The target is a DUF4333 domain-containing protein from Mycobacteroides, and the sequence used here may represent a single domain of it.

Target sequence: MLSAARASTLTATLFLAGCSVGEVGYSSEVQVSSDKLASSVKQWLVDHDYEAKMVSCAGNLSGVAGAIQKCVMTSPDSSERGVTVTVNKVEGTAIDYDIRLDK

The binder is a 118-residue nanobody, numbered sequentially along its chain rather than by an antibody scheme.

Starting sequence: EVQLVESGGGLVQPGGSLRLSCAASDYISSFVLVGWYRQAPGKGREFVAAIYDDGGTNYADSVKGRFTISRDNSKNTVYLQMNSLRAEDTAVYYCAAVYDGPENLPYWGQGTQVTVSS

In silico complex, binder last:
Amino acid sequence: MLSAARASTLTATLFLAGCSVGEVGYSSEVQVSSDKLASSVKQWLVDHDYEAKMVSCAGNLSGVAGAIQKCVMTSPDSSERGVTVTVNKVEGTAIDYDIRLDK
Amino acid sequence: EVQLVESGGGLVQPGGSLRLSCAASDYISSFVLVGWYRQAPGKGREFVAAIYDDGGTNYADSVKGRFTISRDNSKNTVYLQMNSLRAEDTAVYYCAAVYDGPENLPYWGQGTQVTVSS
Repeated sequence: MLSAARASTLTATLFLAGCSVGEVGYSSEVQVSSDKLASSVKQWLVDHDYEAKMVSCAGNLSGVAGAIQKCVMTSPDSSERGVTVTVNKVEGTAIDYDIRLDK
Repeated sequence: EVQLVESGGGLVQPGGSLRLSCAASDYISSFVLVGWYRQAPGKGREFVAAIYDDGGTNYADSVKGRFTISRDNSKNTVYLQMNSLRAEDTAVYYCAAVYDGPENLPYWGQGTQVTVSS
């Protein structure tokens, strides 16, 4: 059984809400987009000797301590395994998160 | 909306132990995870420990081997046993819970102060 392991810190992308405020938009929160999260999770899995063919995430990861996101790892044999990403802490725009393979 | 109530904080000498409790107003099985975060003065909240709906656990490196998270589903309560406490463990400890569902943000308790001082 894989224990959760501390993932690398990922610099959060500033997420601009659809507000029209001059040249500078204000976002409600800093987030990691689903595509960037999926890429980071896949790289982490490969670096930890998992044969991750594909990773997809259900949405963005909010830059708030305790926030989660659900992702799915697909292996070359087409089996799927759930992945839970959890934010450990946020320092400015840097999000420190853990990646855990679901049982 | 769930309510989380922490208890068990207090003043303890270095090397001592405390057991924190987090009582939930909803079934613990409703959450993907229940965990503990802490916040020292002037710092952001940081992860301490979590227990997941599948029974798995995770710990921050700084507490591994000293802290143990557990749950009692019949009492809708999650516990944090803190042993070998150090001055750097001084913080407000918050219980956090995330529902199994479309919500991705935690619900927080009010926090309980833990102070480790000689």

The site on the target consists mainly of strand residues in G66–K70, T84–K89 and D98–R100, bordered by loop residues such as A65 and K103. All structures here are computed models, and the binding outcomes are predictions drawn from them rather than measurements. Each variant is compared with the baseline, the best design up to that point.

## Variant 1: P106Y

Predicted binding after P106Y is greatly reduced. Binder P106, in CDR3, rests against target G66, whereas the tyrosine variant has no reliable bound pose. Glycine lacks a side chain, so a compact proline can lie close to the strand while also stiffening its own loop. Tyrosine probably does neither.

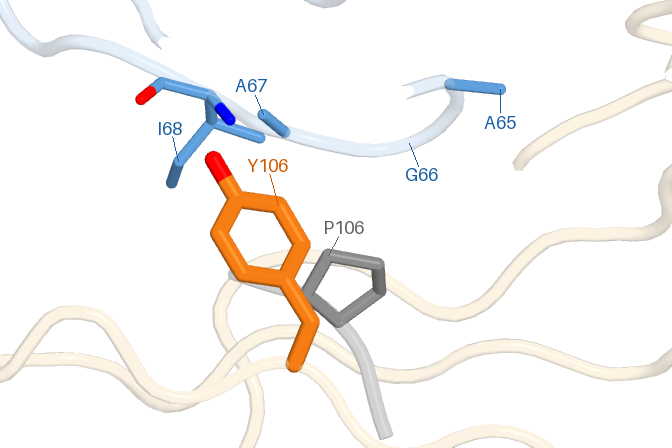
P106Y on the baseline pose near target A65–I68, with the old side chain gray, the new one orange and target residues blue. Only one of the repeated predictions is pictured each time, with dashes for its possible hydrogen bonds; a bond that most other predictions lack is treated as absent in the text.

## Variant 2: V32W

V32W appears to compromise predicted binding severely. In CDR1, V32 makes a hydrophobic contact with target I68. With tryptophan the complex cannot be modeled confidently, which suggests that a space suited to valine is too small for an indole ring.

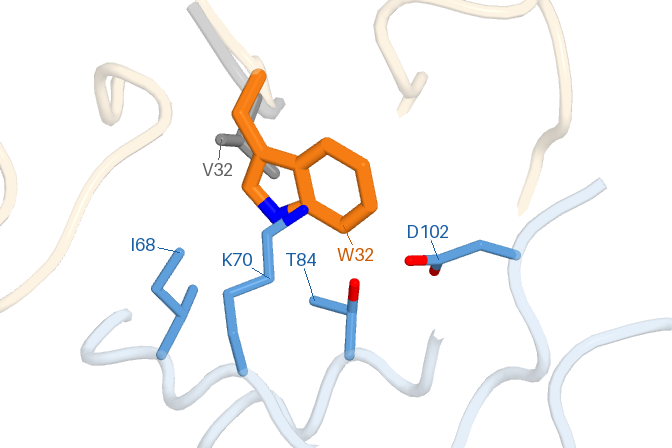
V32W on the baseline pose, with target I68, K70 and T84.

## Variant 3: D54Y

In the D54Y variant, modeled recognition of the target is far poorer than in the baseline. D54, in CDR2, forms a salt bridge with target R100 and both touches and hydrogen-bonds to target K103. No convincing pose remains, plausibly because tyrosine brings no negative charge to this basic patch.

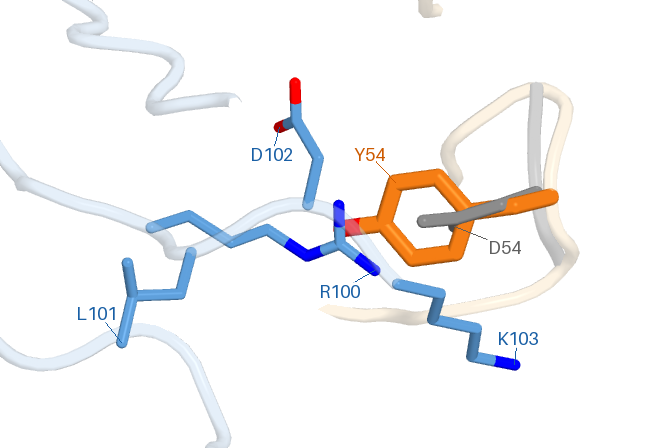
D54Y on the baseline pose, with target R100–K103.

## Variant 4: P106Q

Should the binder carry P106Q, its affinity is expected to fall sharply. The proline contact with target G66 gives way to an uncertain placement of the binder. Glutamine is slimmer than tyrosine, so aromatic bulk alone seems insufficient to explain this position's sensitivity.

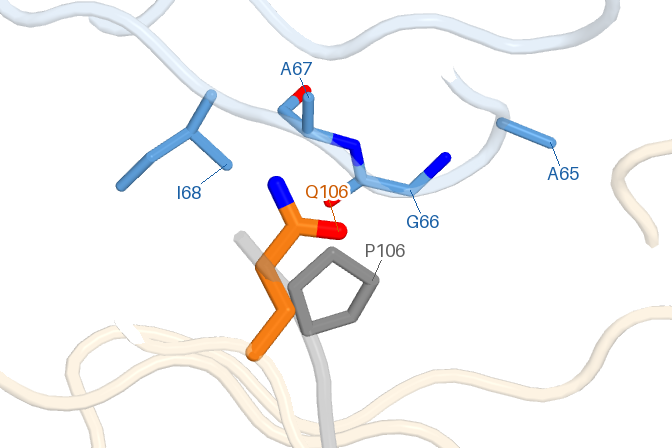
P106Q on the baseline pose, with target A65–I68.

## Variant 5: N104Y

N104Y is predicted to leave the binder much less able to bind. N104, in CDR3, lies against target I68, and their backbones share a hydrogen bond. Tyrosine could in principle keep that bond, yet no dependable pose emerges. The small asparagine may permit a loop shape that the ring disrupts.

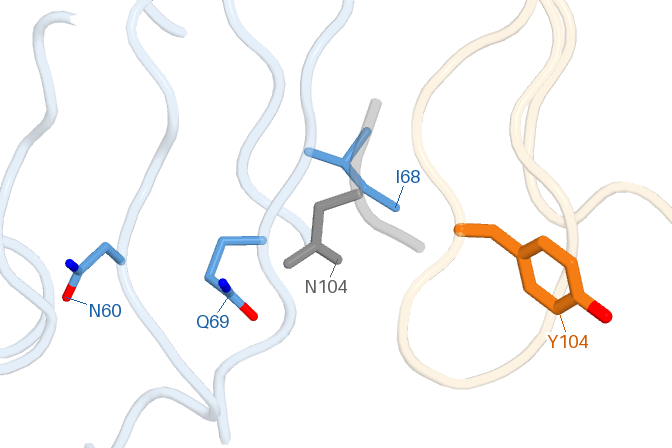
N104Y on the baseline pose, with target N60, I68 and Q69.

## Variant 6: Y52F

Computed binding after Y52F is improved, and this variant becomes the baseline. Both rings at this CDR2 position pack against target R100, as aromatic side chains often do with arginine. The unchanged contact does not explain the gain, although removing the hydroxyl may avoid burying a poorly satisfied polar group.

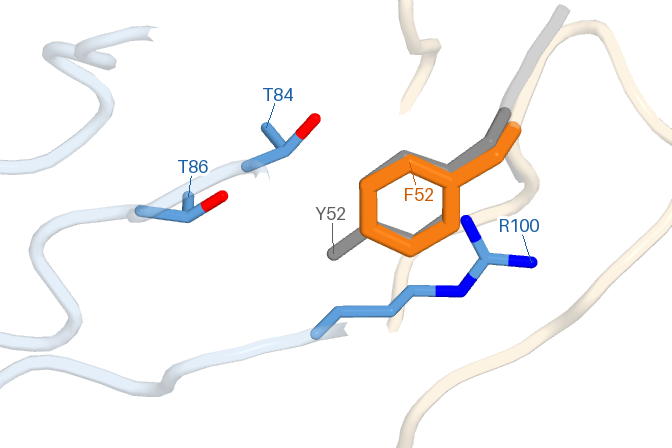
Y52F, with target T84, T86 and R100.

## Variant 7: L33D

In the models, L33D appears to weaken binding drastically. L33, in CDR1, only grazes target I68 and T86, yet the aspartate variant finds no credible pose. A charge may be costly in this partly nonpolar setting, or the leucine may support the binder's own loops.

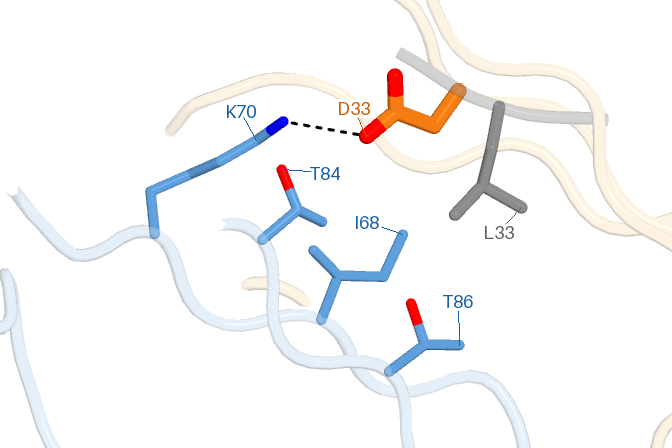
L33D, with target I68, K70, T84 and T86.

## Variant 8: D54P

With D54P, predicted recognition falls far below that of the baseline. The aspartate's salt bridge to target R100 and hydrogen bond to the backbone of target K103 have no well-defined counterpart in the variant. Loss of charge is again a likely cause, and proline may also distort CDR2.

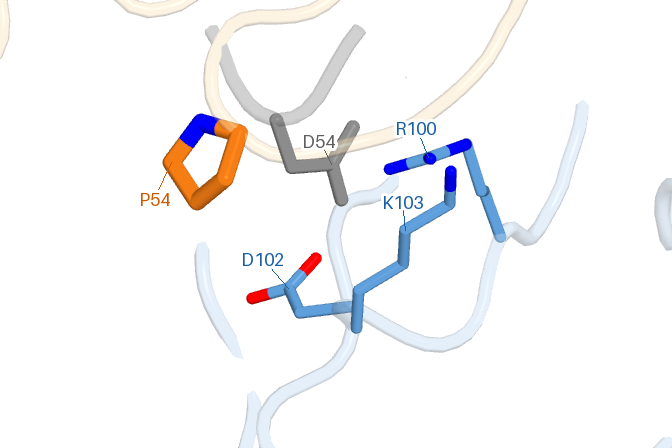
D54P on the baseline pose, with target R100, D102 and K103.

## Variant 9: D100W

If the binder carries D100W, its affinity is expected to rise, and the mutation is carried forward. Binder D100, in CDR3, has no persistent target contact, whereas tryptophan lies across target I68, Q69, K70 and T84. Binder N104 gains a hydrogen bond to the I68 backbone, while binder V32 loses a contact with K70. The benefit could come from the new packing or from removing the aspartate, and this comparison cannot separate the two.

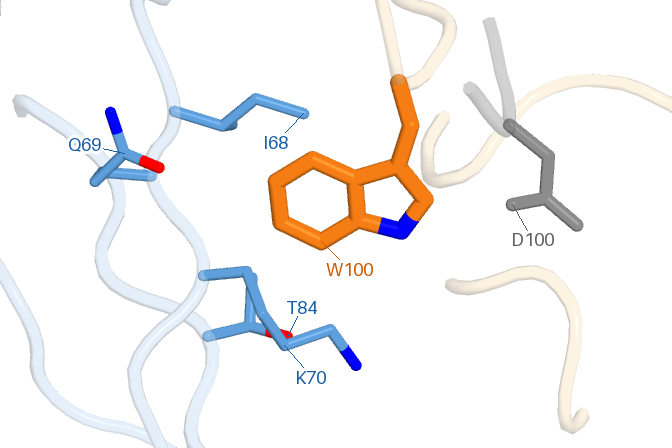
D100W, with target I68, Q69, K70 and T84.

## Variant 10: L105I

L105I is predicted to leave the binder about as able to bind, and it is not retained. L105, in CDR3, brushes target S62, V64 and A67, while isoleucine settles against V64. Binder W100 trades target T84 for A58, binder N104 loses its added hydrogen bond, and binder D54 approaches the like-charged target D102. These small gains and losses may cancel.

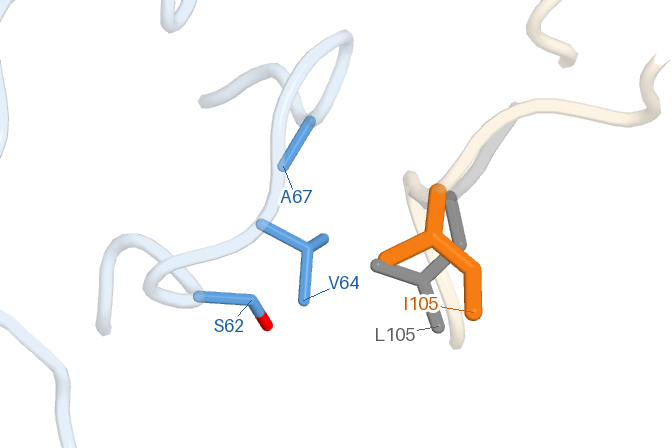
L105I, with target S62, V64 and A67.

## Variant 11: W100S

Modeled binding after W100S is essentially unchanged, so the baseline keeps tryptophan. Serine gives up the packing on target I68, Q69, K70 and T84, and binder N104 loses its added hydrogen bond. Because these losses cost so little, the earlier gain probably owes more to removing aspartate than to adding a large ring.

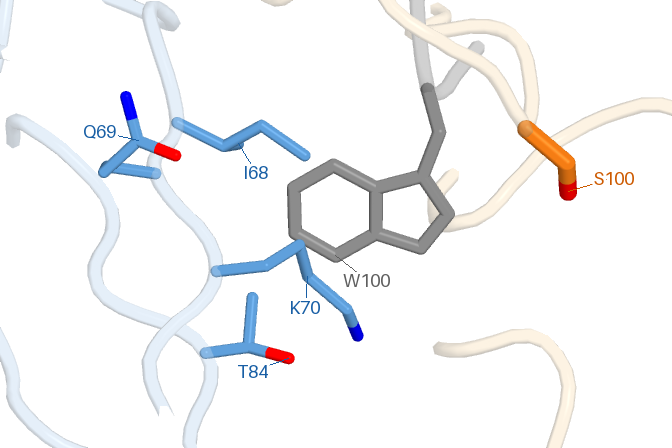
W100S, with target I68, Q69, K70 and T84.

## Variant 12: N58R

N58R appears to boost predicted binding and joins the baseline. In CDR2, N58 hydrogen-bonds to target D98. Arginine packs against the same residue, forms a salt bridge with it and adds a hydrogen bond to target N88. Its length and positive charge likely suit this acidic spot better than a short, neutral amide.

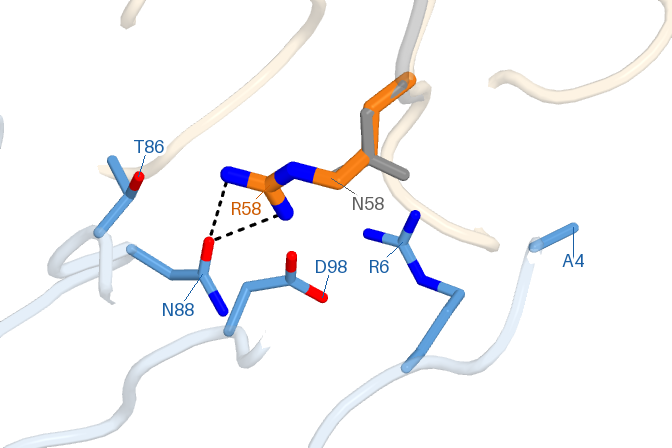
N58R, with target T86, N88 and D98.

## Variant 13: Y59N

In the Y59N variant, computed recognition is roughly equal to that of the baseline, which stays as it is. Neither side chain at this CDR2 position makes lasting contact with the target, consistent with the tolerance for a large change in size.

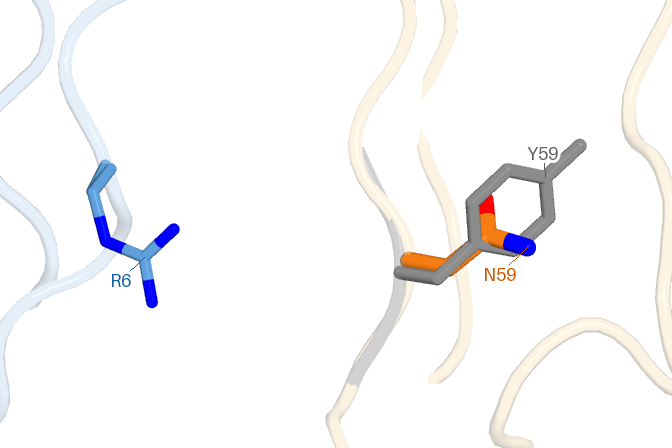
Y59N, with target R6.

## Variant 14: F52V

Should the binder carry F52V, its predicted affinity drops steeply. Phenylalanine covers target R100, but valine yields no trustworthy complex. Since tyrosine and phenylalanine both support a bound pose, the position seems to need a ring's reach and flat face rather than hydrophobicity alone.

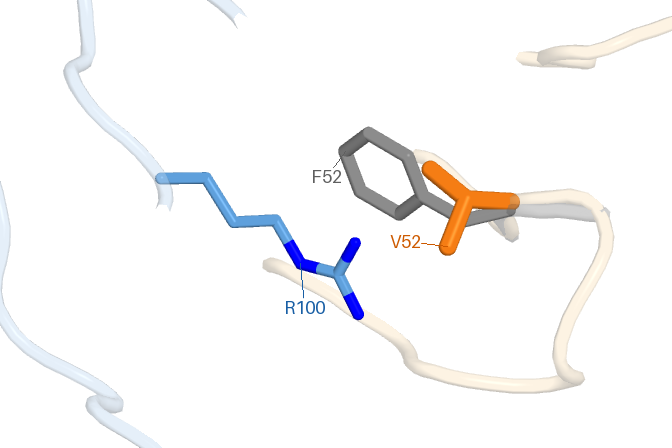
F52V on the baseline pose, with target R100.

## Variant 15: P106L

P106L is expected to leave the binder far less able to bind. Leucine replaces the proline lying on target G66, and the pose becomes uncertain. Leucine is nonpolar, so the polarity of the earlier replacements is unlikely to be the whole explanation.

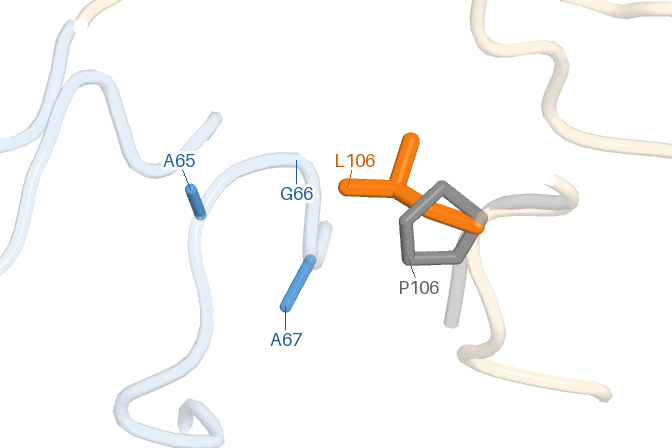
P106L on the baseline pose, with target A65–A67.

## Variant 16: P106V

Predicted binding after P106V is much reduced. Valine is close to proline in size, yet no secure pose preserves the contact with target G66. This points to proline's ring shape and backbone constraint as the features that matter.

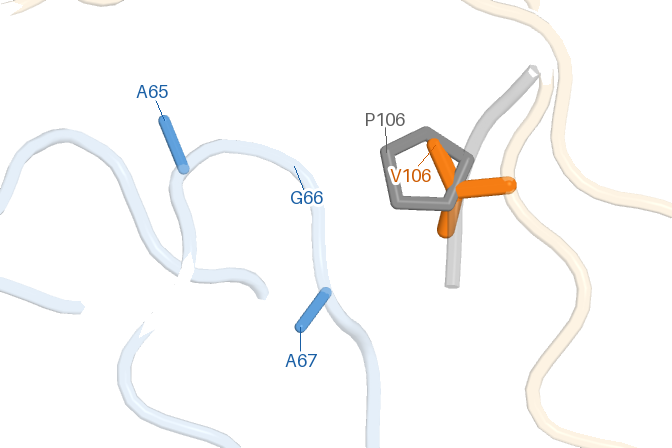
P106V on the baseline pose, with target A65–A67.

## Variant 17: D54L

D54L appears to impair modeled binding heavily. In the current baseline, D54 pairs with target R100 and touches target K103. Leucine has a similar outline but no charge, and its lack of a reliable pose strengthens the inference that the carboxylate is required.

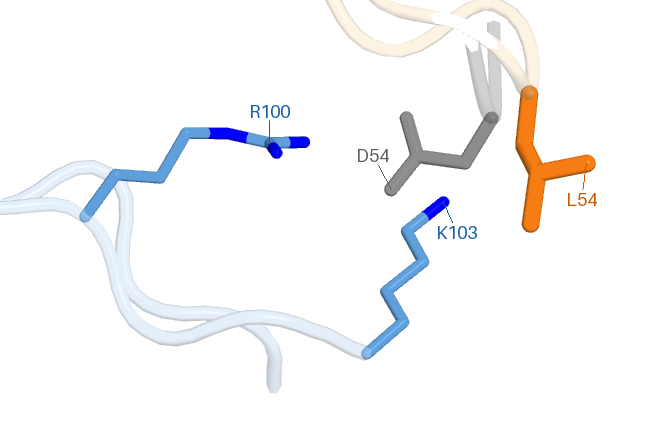
D54L on the baseline pose, with target R100 and K103.

## Variant 18: P106N

With P106N, predicted recognition is far weaker than in the baseline. Proline's contact with target G66 is again replaced by an unresolved binding mode. Asparagine is small and common in turns, but apparently cannot reproduce the rigid fit.

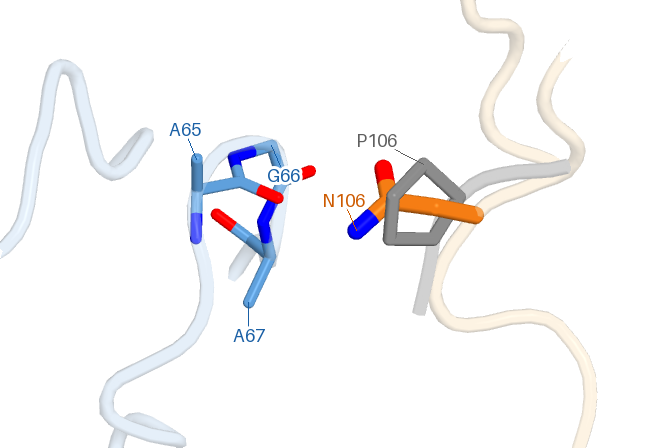
P106N on the baseline pose, with target A65–A67.

## The final design and the target's preferences

The best design is Y52F+N58R+D100W. It has a confidently modeled interface and is predicted to bind far better than the starting nanobody.

Final sequence: EVQLVESGGGLVQPGGSLRLSCAASDYISSFVLVGWYRQAPGKGREFVAAIFDDGGTRYADSVKGRFTISRDNSKNTVYLQMNSLRAEDTAVYYCAAVYWGPENLPYWGQGTQVTVSS

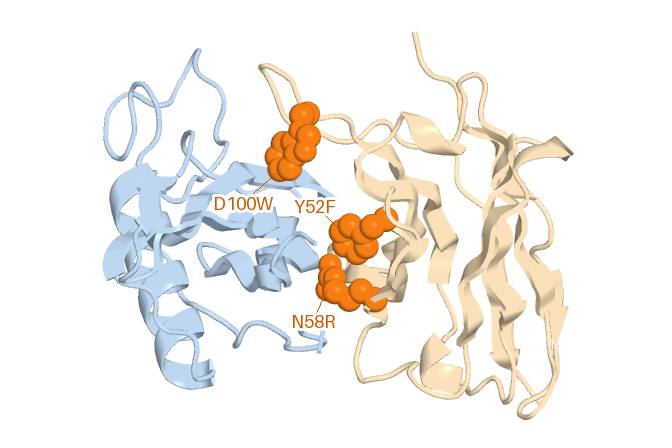
The final complex, with the target pale blue, the binder pale orange and the side chains that differ from the start as orange spheres.

Around target R100 and D98, the predictions favor complementary charges and an aromatic contact. Binder D54 supplies the negative charge for R100, phenylalanine at binder position 52 packs against it, and binder R58 pairs with D98 while reaching N88. Along target G66–I68, they favor a close fit from binder P106, V32 and N104, with the hydrophobic L33 nearby.

Binder framework residues complete the modeled interface: Y37 meets target A65, G66, V87 and N88, F47 meets N88, E46 meets K89, and W108 meets A65. These positions, like binder V98 against target I68, are untested by mutation.

The binder is more permissive at position 59, at 105 for a conservative exchange, and at 100, where tryptophan and serine perform similarly. The predictions argue against aspartate at binder positions 33 and 100, bulky aromatics at 32 and 104, loss of the ring at 52 or the charge at 54, and replacement of P106.